The target is a bacterial arginine–tRNA ligase, possibly just one domain of it: MPGRNLDYVFTWEKLLAFDGNTAPYILNAYVRSRSILRKAGIHSSPNHSILLEKPEEEELSRHLLRLGDIVELAASDRKPHHLCGYLFETAGMFHRFFEACPVLQAGSDPLQKSRFTLVGLTGDILREGLGLLGISTLEEM

The starting design is an 80-residue minibinder: DDDDDEDEEIAELAEKLLNRLEKAKLSDKDKSYYAAALIDVLEEMIEDAEEFDDNEELLKKFKKLYKRASDLYEEAIKKQ

The two are predicted to dock like this:
Amino acid sequence: MPGRNLDYVFTWEKLLAFDGNTAPYILNAYVRSRSILRKAGIHSSPNHSILLEKPEEEELSRHLLRLGDIVELAASDRKPHHLCGYLFETAGMFHRFFEACPVLQAGSDPLQKSRFTLVGLTGDILREGLGLLGISTLEEM
Amino acid sequence: DDDDDEDEEIAELAEKLLNRLEKAKLSDKDKSYYAAALIDVLEEMIEDAEEFDDNEELLKKFKKLYKRASDLYEEAIKKQ
Repeated sequence: MPGRNLDYVFTWEKLLAFDGNTAPYILNAYVRSRSILRKAGIHSSPNHSILLEKPEEEELSRHLLRLGDIVELAASDRKPHHLCGYLFETAGMFHRFFEACPVLQAGSDPLQKSRFTLVGLTGDILREGLGLLGISTLEEM
Repeated sequence: DDDDDEDEEIAELAEKLLNRLEKAKLSDKDKSYYAAALIDVLEEMIEDAEEFDDNEELLKKFKKLYKRASDLYEEAIKKQ
């Protein structure tokens, strides 16, 4: 296995430079979220109450709630980079959540169900966002 | 099946991303980082296909894409 490191410095210039080159990072986060659910035997998005034990859970949850506003902004400006930036941040927050918040080994059943729900919500958003980016970004290149 | 449909969509997207990355005006460092992200994606998809799926054609496609991503990564690393 090559010595890969996904913890790298990202600058606003790269994000604003326009492109689906961040899409590999976003796709990575999506496939990870799907893998977590499938390995746990979960084949549809869970819908349990959200519990915010750790800051990483709170920051991810608050970020996911912004999706509607971000989609509206991207549509209003006709600029997909708002969505791309949002999804890149989502992927980053998801990775921090996954590292800080054990999902399979959560301390209680309600907390585990909450964390699976966050994994599923994140995956749904990443998939929907990649679909939108795939139509507008990859086709234009 | 729905799972096969999604996996085919992921393969198509990964292929489009590889095509774009190979042509991108990015530093060798950035190309290696994005190639590594695709390698991780493709490793997960291969593992899933070997464990849960019996679609041998799709597995072969993931393996071909994995080699392309690995070649791109190694090329970018050599130029650093």

The binder's first two helices lie against a largely helical site. There the target offers nonpolar side chains, including Ala23, Pro24, Leu27 and Val31, beside the positive charges of Arg34, Arg38, Lys39 and Arg127. All structures here, and all verdicts on whether binding rises, falls or holds, come from computation rather than measurement. Each round mutates the best design so far, called the template.

## Round 1

Binder Leu38 rests on target Pro24, Val41 meets target Leu27, Asn28 and Val31, and Arg20 has no regular partner. What do R20W, L38K and V41I do together?

Result: The variant comes out far behind in the prediction, with no reliable placement on the target. A charge beside Pro24 or crowding at position 41 could be responsible.

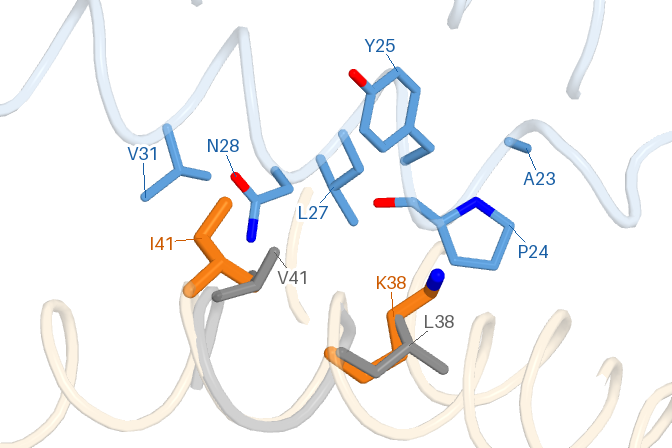
V41I and L38K, overlaid on the template's pose near target Pro24, Leu27 and Val31, with old side chains gray, new ones orange and target residues blue. Dashes in these pictures mark polar contacts in a single prediction; some don't hold up in repeat predictions, and the text doesn't count them.

## Round 2

Neither Arg20 in the binder's first helix nor Ile39 in its second keeps hold of the target. How do R20E and I39Y fare?

Result: They are predicted to be harmless, and the template stays. Tyr39 finds no partner, while Glu20 reaches target Trp12 and Glu13, where charge repulsion may cancel the added contact.

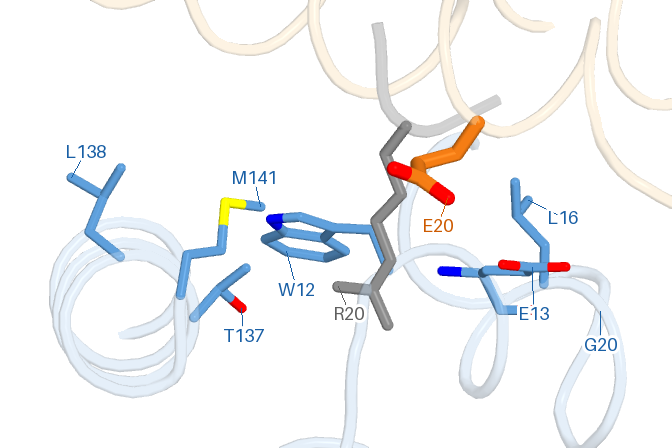
R20E near target Trp12, Glu13 and Leu16.

## Round 3

In the second helix, binder Tyr33 lacks a lasting contact and Asp40 grazes target Asn28. What follows from Y33H and D40N?

Result: The pair comes out ahead in the prediction and becomes the template. Asn40 still grazes Asn28, and His33 brushes target Tyr25, which binder Tyr34 and Ala37 now also contact. A closer fit around that ring may explain the gain, though neither mutation can be credited alone.

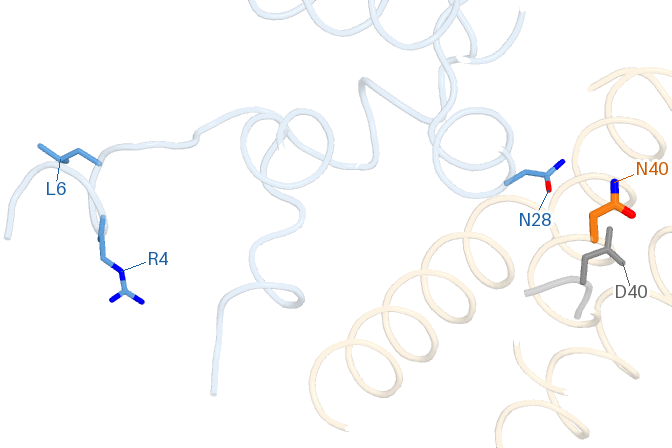
D40N with target Arg4, Leu6 and Asn28.

## Round 4

Binder Asp2, Ser32 and Asp71, one in each helix, have no regular target partners. Do D2P, S32A and D71K matter?

Result: Predicted binding is about level, so the template stands. The replacements also stay clear of the target, probably explaining the tolerance.

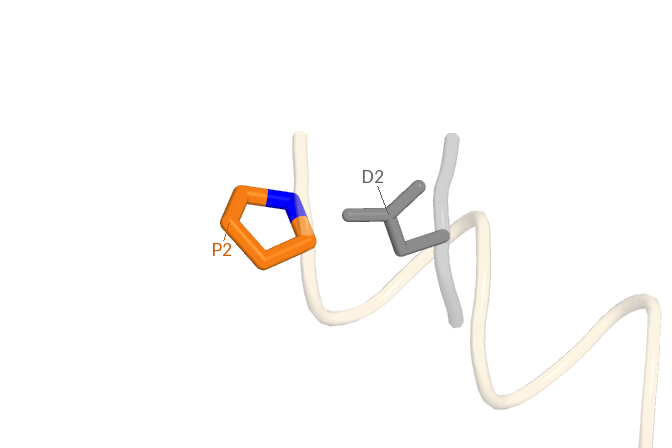
D2P, with no target residue near enough to draw.

## Round 5

Binder Asp3 skims target Arg38, and Ala37 nestles against target Pro24 and Tyr25. What happens with D3E and A37S?

Result: The combination is predicted to be harmful. Glu3 and Ser37 hydrogen-bond to target His43 and Asn21, respectively, but binder positions 34 and 37 lose Tyr25. The new polar bonds apparently fail to repay the lost packing.

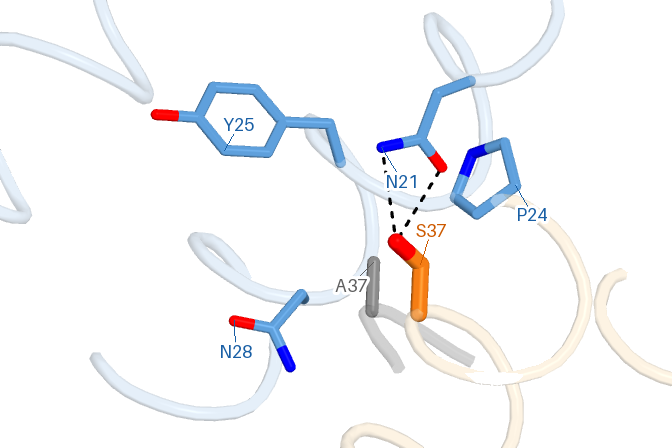
A37S among target Asn21, Pro24, Tyr25 and Asn28.

## Round 6

Binder Glu6 hydrogen-bonds to target Tyr30 and forms salt bridges with target Arg34 and Arg127. Ala37 touches target Pro24 and Tyr25, and Glu47 pairs with target Lys39. What does shortening them through E6D, A37G and E47D do?

Result: The design falls behind in the prediction. Asp6 keeps Tyr30 and Arg34 but misses Arg127, Gly37 only skims Pro24, and Asp47 loses Lys39. Reduced reach at any of these positions could be the cause.

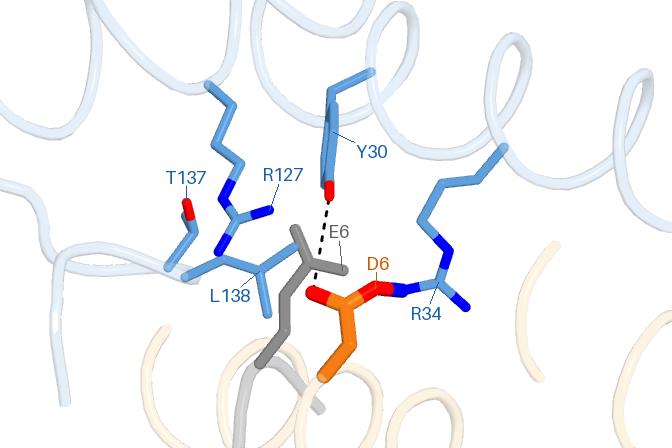
E6D near target Tyr30, Arg34 and Arg127.

## Round 7

The template's Ala37 still lies against target Pro24 and Tyr25. What does A37S do by itself?

Result: It is predicted to be harmful. Ser37 keeps Pro24 and hydrogen-bonds to target Asn21, but the binder repositions, and both this residue and binder Tyr34 leave Tyr25. In this template, alanine's methyl group seems to seat the helix better than a polar side chain.

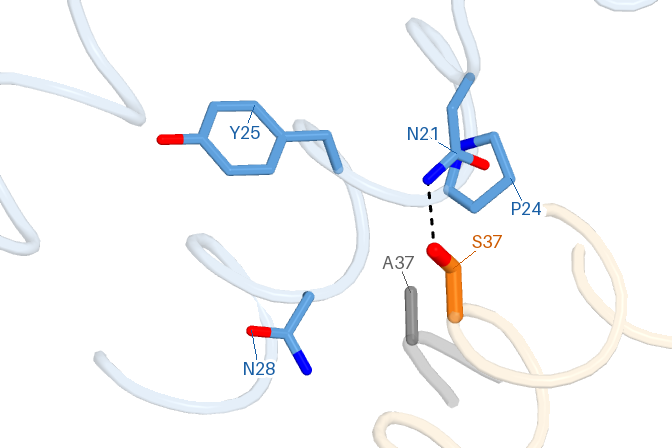
A37S beside target Asn21, Pro24 and Tyr25.

## Round 8

Binder Glu6 engages target Tyr30, Arg34 and Arg127, whereas Glu9 and Lys16 lack firm partners. How does the first helix take E6L, E9N and K16D?

Result: The prediction puts this variant far behind. Leu6 merely brushes the old partners, Asn9 meets target Thr137, and Asp16 remains free. Leucine can form neither salt bridges nor a side-chain hydrogen bond, making it the likeliest cause.

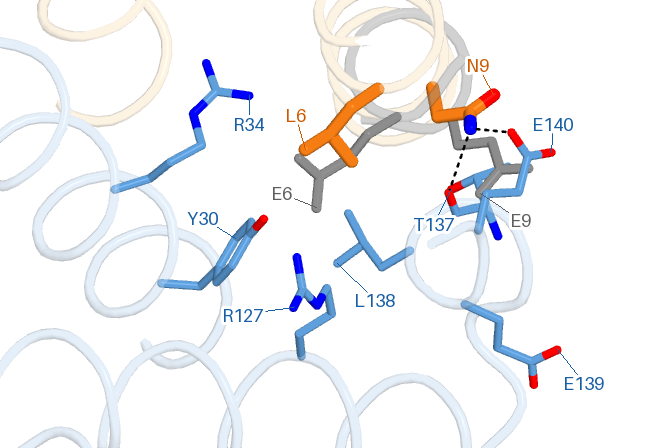
E6L and E9N near target Tyr30, Arg34, Arg127 and Thr137.

## Round 9

Binder Asp48 pairs with target Arg34 and Arg38, while Leu21 and the loop residue Leu26 have no consistent contact in this template. What comes of L21I, L26R and D48A?

Result: The set is predicted to be harmful. Ile21 and Arg26 gain nothing, Ala48 hardly reaches Arg38, and binder Glu47 loses its bridge to target Lys39. Removing an acid from this positive patch probably costs the most.

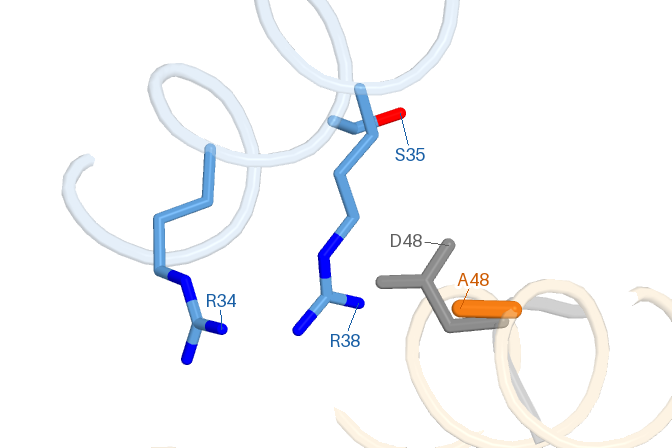
D48A facing target Arg34, Ser35 and Arg38.

## Round 10

Binder Leu26 sits between the first two helices without a settled target partner. Does its isomer, introduced by L26I, make a difference?

Result: The mutation is predicted to be harmless and is not kept. Ile26 touches target Phe18, but this peripheral contact seems to add little.

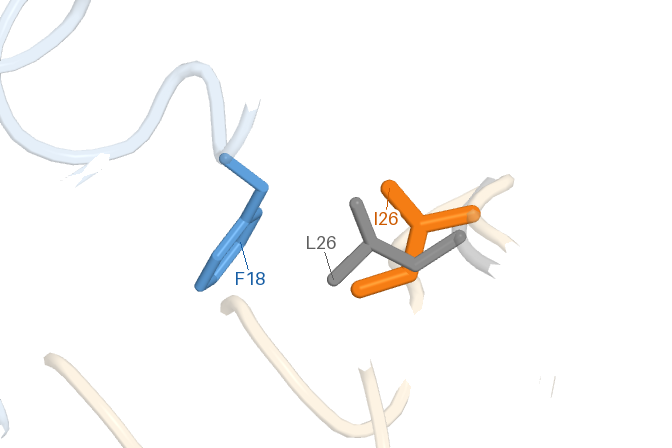
L26I next to target Phe18.

## Round 11

Binder Glu12 has no regular partner, while Ala37 contacts target Pro24 and Tyr25. How do E12A and A37S combine?

Result: They come out behind in the prediction. Ala12 makes no contact, Ser37 retains only Pro24, and binder Tyr34 again leaves Tyr25. The resemblance to round 7 points toward the serine.

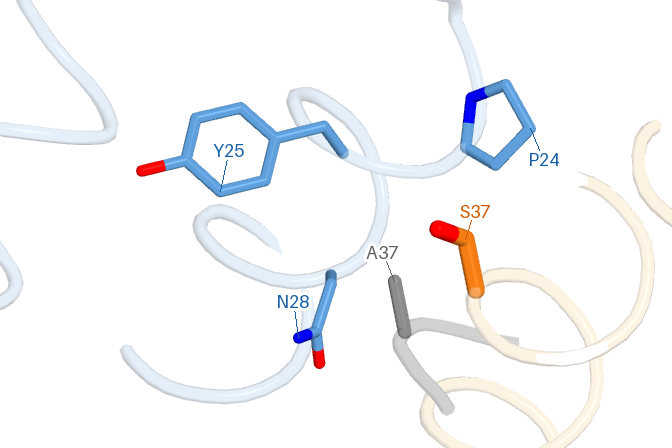
A37S with target Pro24, Tyr25 and Asn28.

## Round 12

Binder Ile10 lightly touches target Tyr30, Val31 and Arg34. Leu17 lies on target Ala23 and Pro24, and Val41 on target Leu27 and Asn28. What is the effect of I10D, L17W and V41M?

Result: They are predicted to be very harmful, and the model cannot place the binder with confidence. Adding a charge and two larger side chains may spoil the close nonpolar fit, though their effects cannot be separated.

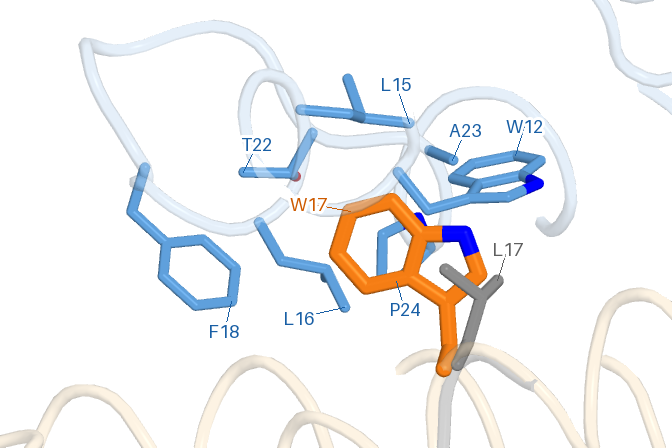
L17W, overlaid on the template's pose near target Leu16, Ala23 and Pro24.

## Round 13

Binder Glu6 engages target Tyr30, Arg34 and Arg127, Glu44 touches target Val31 and pairs with Arg32, and Glu47 pairs with target Lys39. Can E6M, E44Y and E47L stand in for these acids?

Result: The variant lands far behind in the prediction, and the binder sits differently. Met6 meets target Tyr30 and Leu130, Tyr44 meets target Val31 and Arg34, and Leu47 grazes target Arg38. This packing appears a poor trade for salt bridges, especially as binder Leu13 also slips off target Leu27.

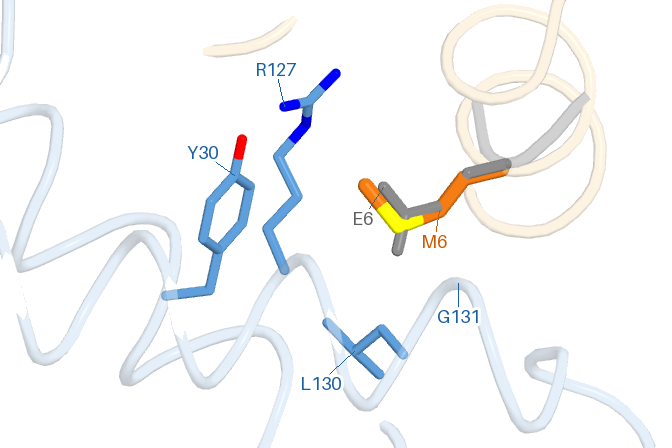
E6M near target Tyr30, Arg127 and Leu130, with the old binder overlaid on the new pose.

## Round 14

Binder Glu9 has no firm partner, His33 brushes target Tyr25, and Ala37 touches target Pro24 and Tyr25. Where do E9R, H33F and A37S lead?

Result: Together they come out ahead in the prediction and form the new template. Phe33 lies against Tyr25, Ser37 keeps Pro24, and binder Ile10 gains packing with target Tyr30. The phenylalanine may supply the Tyr25 contact that serine gives up, but it is not tested alone. Arg9 approaches the similarly charged target Arg127, which does not explain a gain.

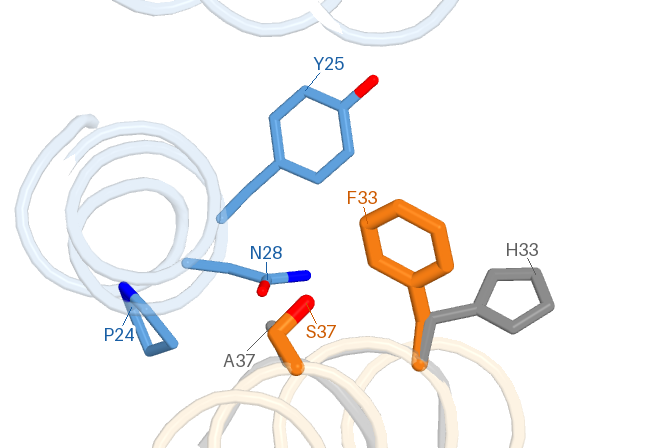
H33F and A37S beside target Pro24, Tyr25 and Asn28.

## Round 15

Binder Asp7 bridges target Arg34 and Arg38, Leu13 contacts target Leu27 and Ile135, and Tyr34 covers target Asn21, Thr22 and Pro24. What do D7W, L13V and Y34M bring?

Result: The trio is predicted to be harmful, and the binder moves. Trp7 leans on Arg38 without salt bridges, Val13 scarcely reaches Leu27, and Met34 loses Thr22. Lost charge pairing and thinner packing may both contribute.

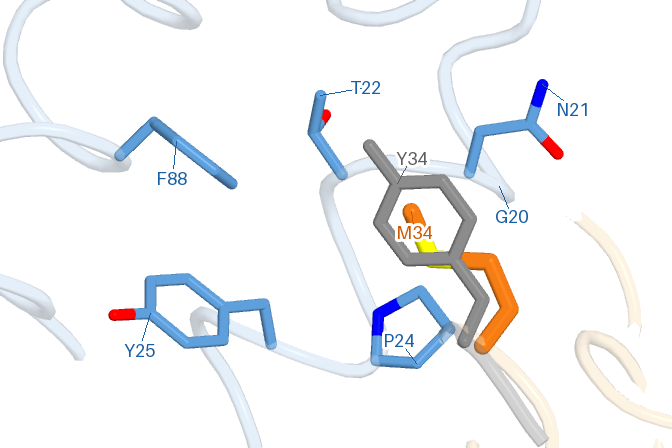
Y34M near target Asn21, Thr22, Pro24 and Tyr25.

## Round 16

Binder Glu6 now hydrogen-bonds to target Tyr30, touches Arg34 and pairs with Arg127. Lys16 skims target Leu138 and Glu139, and Leu38 rests on target Pro24. How do E6R, K16M and L38F fare?

Result: This design finishes far behind in the prediction. Arg6 lies against Arg127, likely turning attraction into repulsion. Met16 meets target Thr137, and Phe38 keeps Pro24 while binder Leu17 loses it, possibly through crowding.

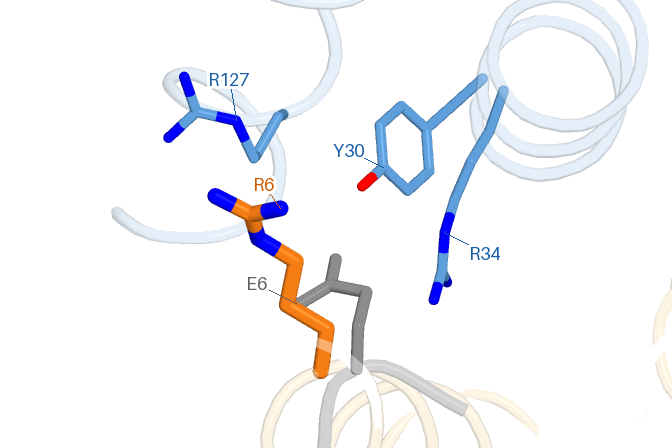
E6R facing target Tyr30, Arg34 and Arg127.

## Round 17

Binder Glu44 touches target Val31, pairs with target Arg32 and hydrogen-bonds to target Ser35. What does the shorter acid of E44D do?

Result: It is predicted to be helpful and joins the template. Asp44 gives up Ser35 but keeps Val31 and Arg32, while binder Glu47 gains packing against target Lys39. A less flexible side chain may hold the same salt bridge at lower cost, although the contacts alone do not settle this.

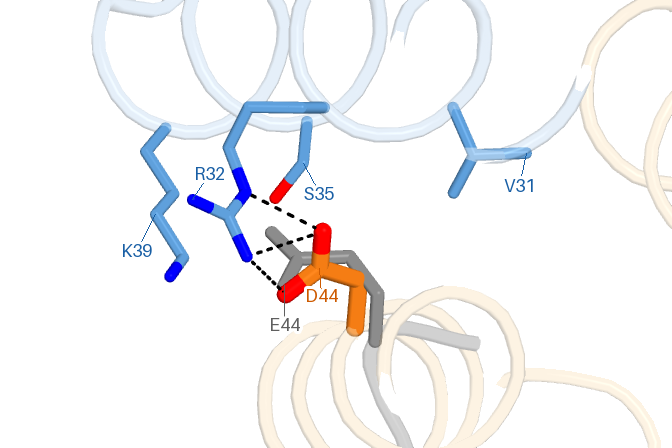
E44D among target Val31, Arg32, Ser35 and Lys39.

## What the target wants

The best design carries E9R, Y33F, A37S, D40N and E44D, and comes out far ahead of the start in the prediction, with a confidently modelled interface.

Its sequence is: DDDDDEDERIAELAEKLLNRLEKAKLSDKDKSFYAASLINVLEDMIEDAEEFDDNEELLKKFKKLYKRASDLYEEAIKKQ

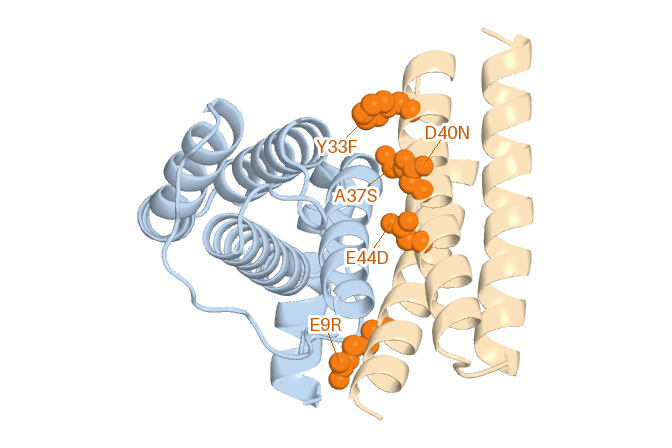
The final complex, with the target pale blue, the binder pale orange and side chains that differ from the start as orange spheres.

The predictions favor a snug nonpolar center. Binder Ile10, Leu13, Leu17, Leu38, Val41 and Met45 cover target Ala23, Pro24, Leu27, Tyr30 and Val31, while the rings of binder Phe33 and Tyr34 meet target Tyr25. Position 37 stays small: alanine is preferred alongside His33, and serine succeeds only in the company of Phe33 and Arg9.

Beside that center, the predictions favor acids facing the target's positive charges. Binder Glu6 pairs with Arg127, Asp3 and Asp7 with Arg34, Asp7 and Asp48 with Arg38, Asp44 with Arg32, and Glu47 with Lys39. Length appears to matter, with aspartate preferred at 44 and glutamate reaching more partners at 6 and 47.

They disfavor replacing these acids with nonpolar or positive residues, and putting charge or extra bulk into the center. Most of that evidence comes from combined mutations, so it speaks more firmly about regions than about single positions.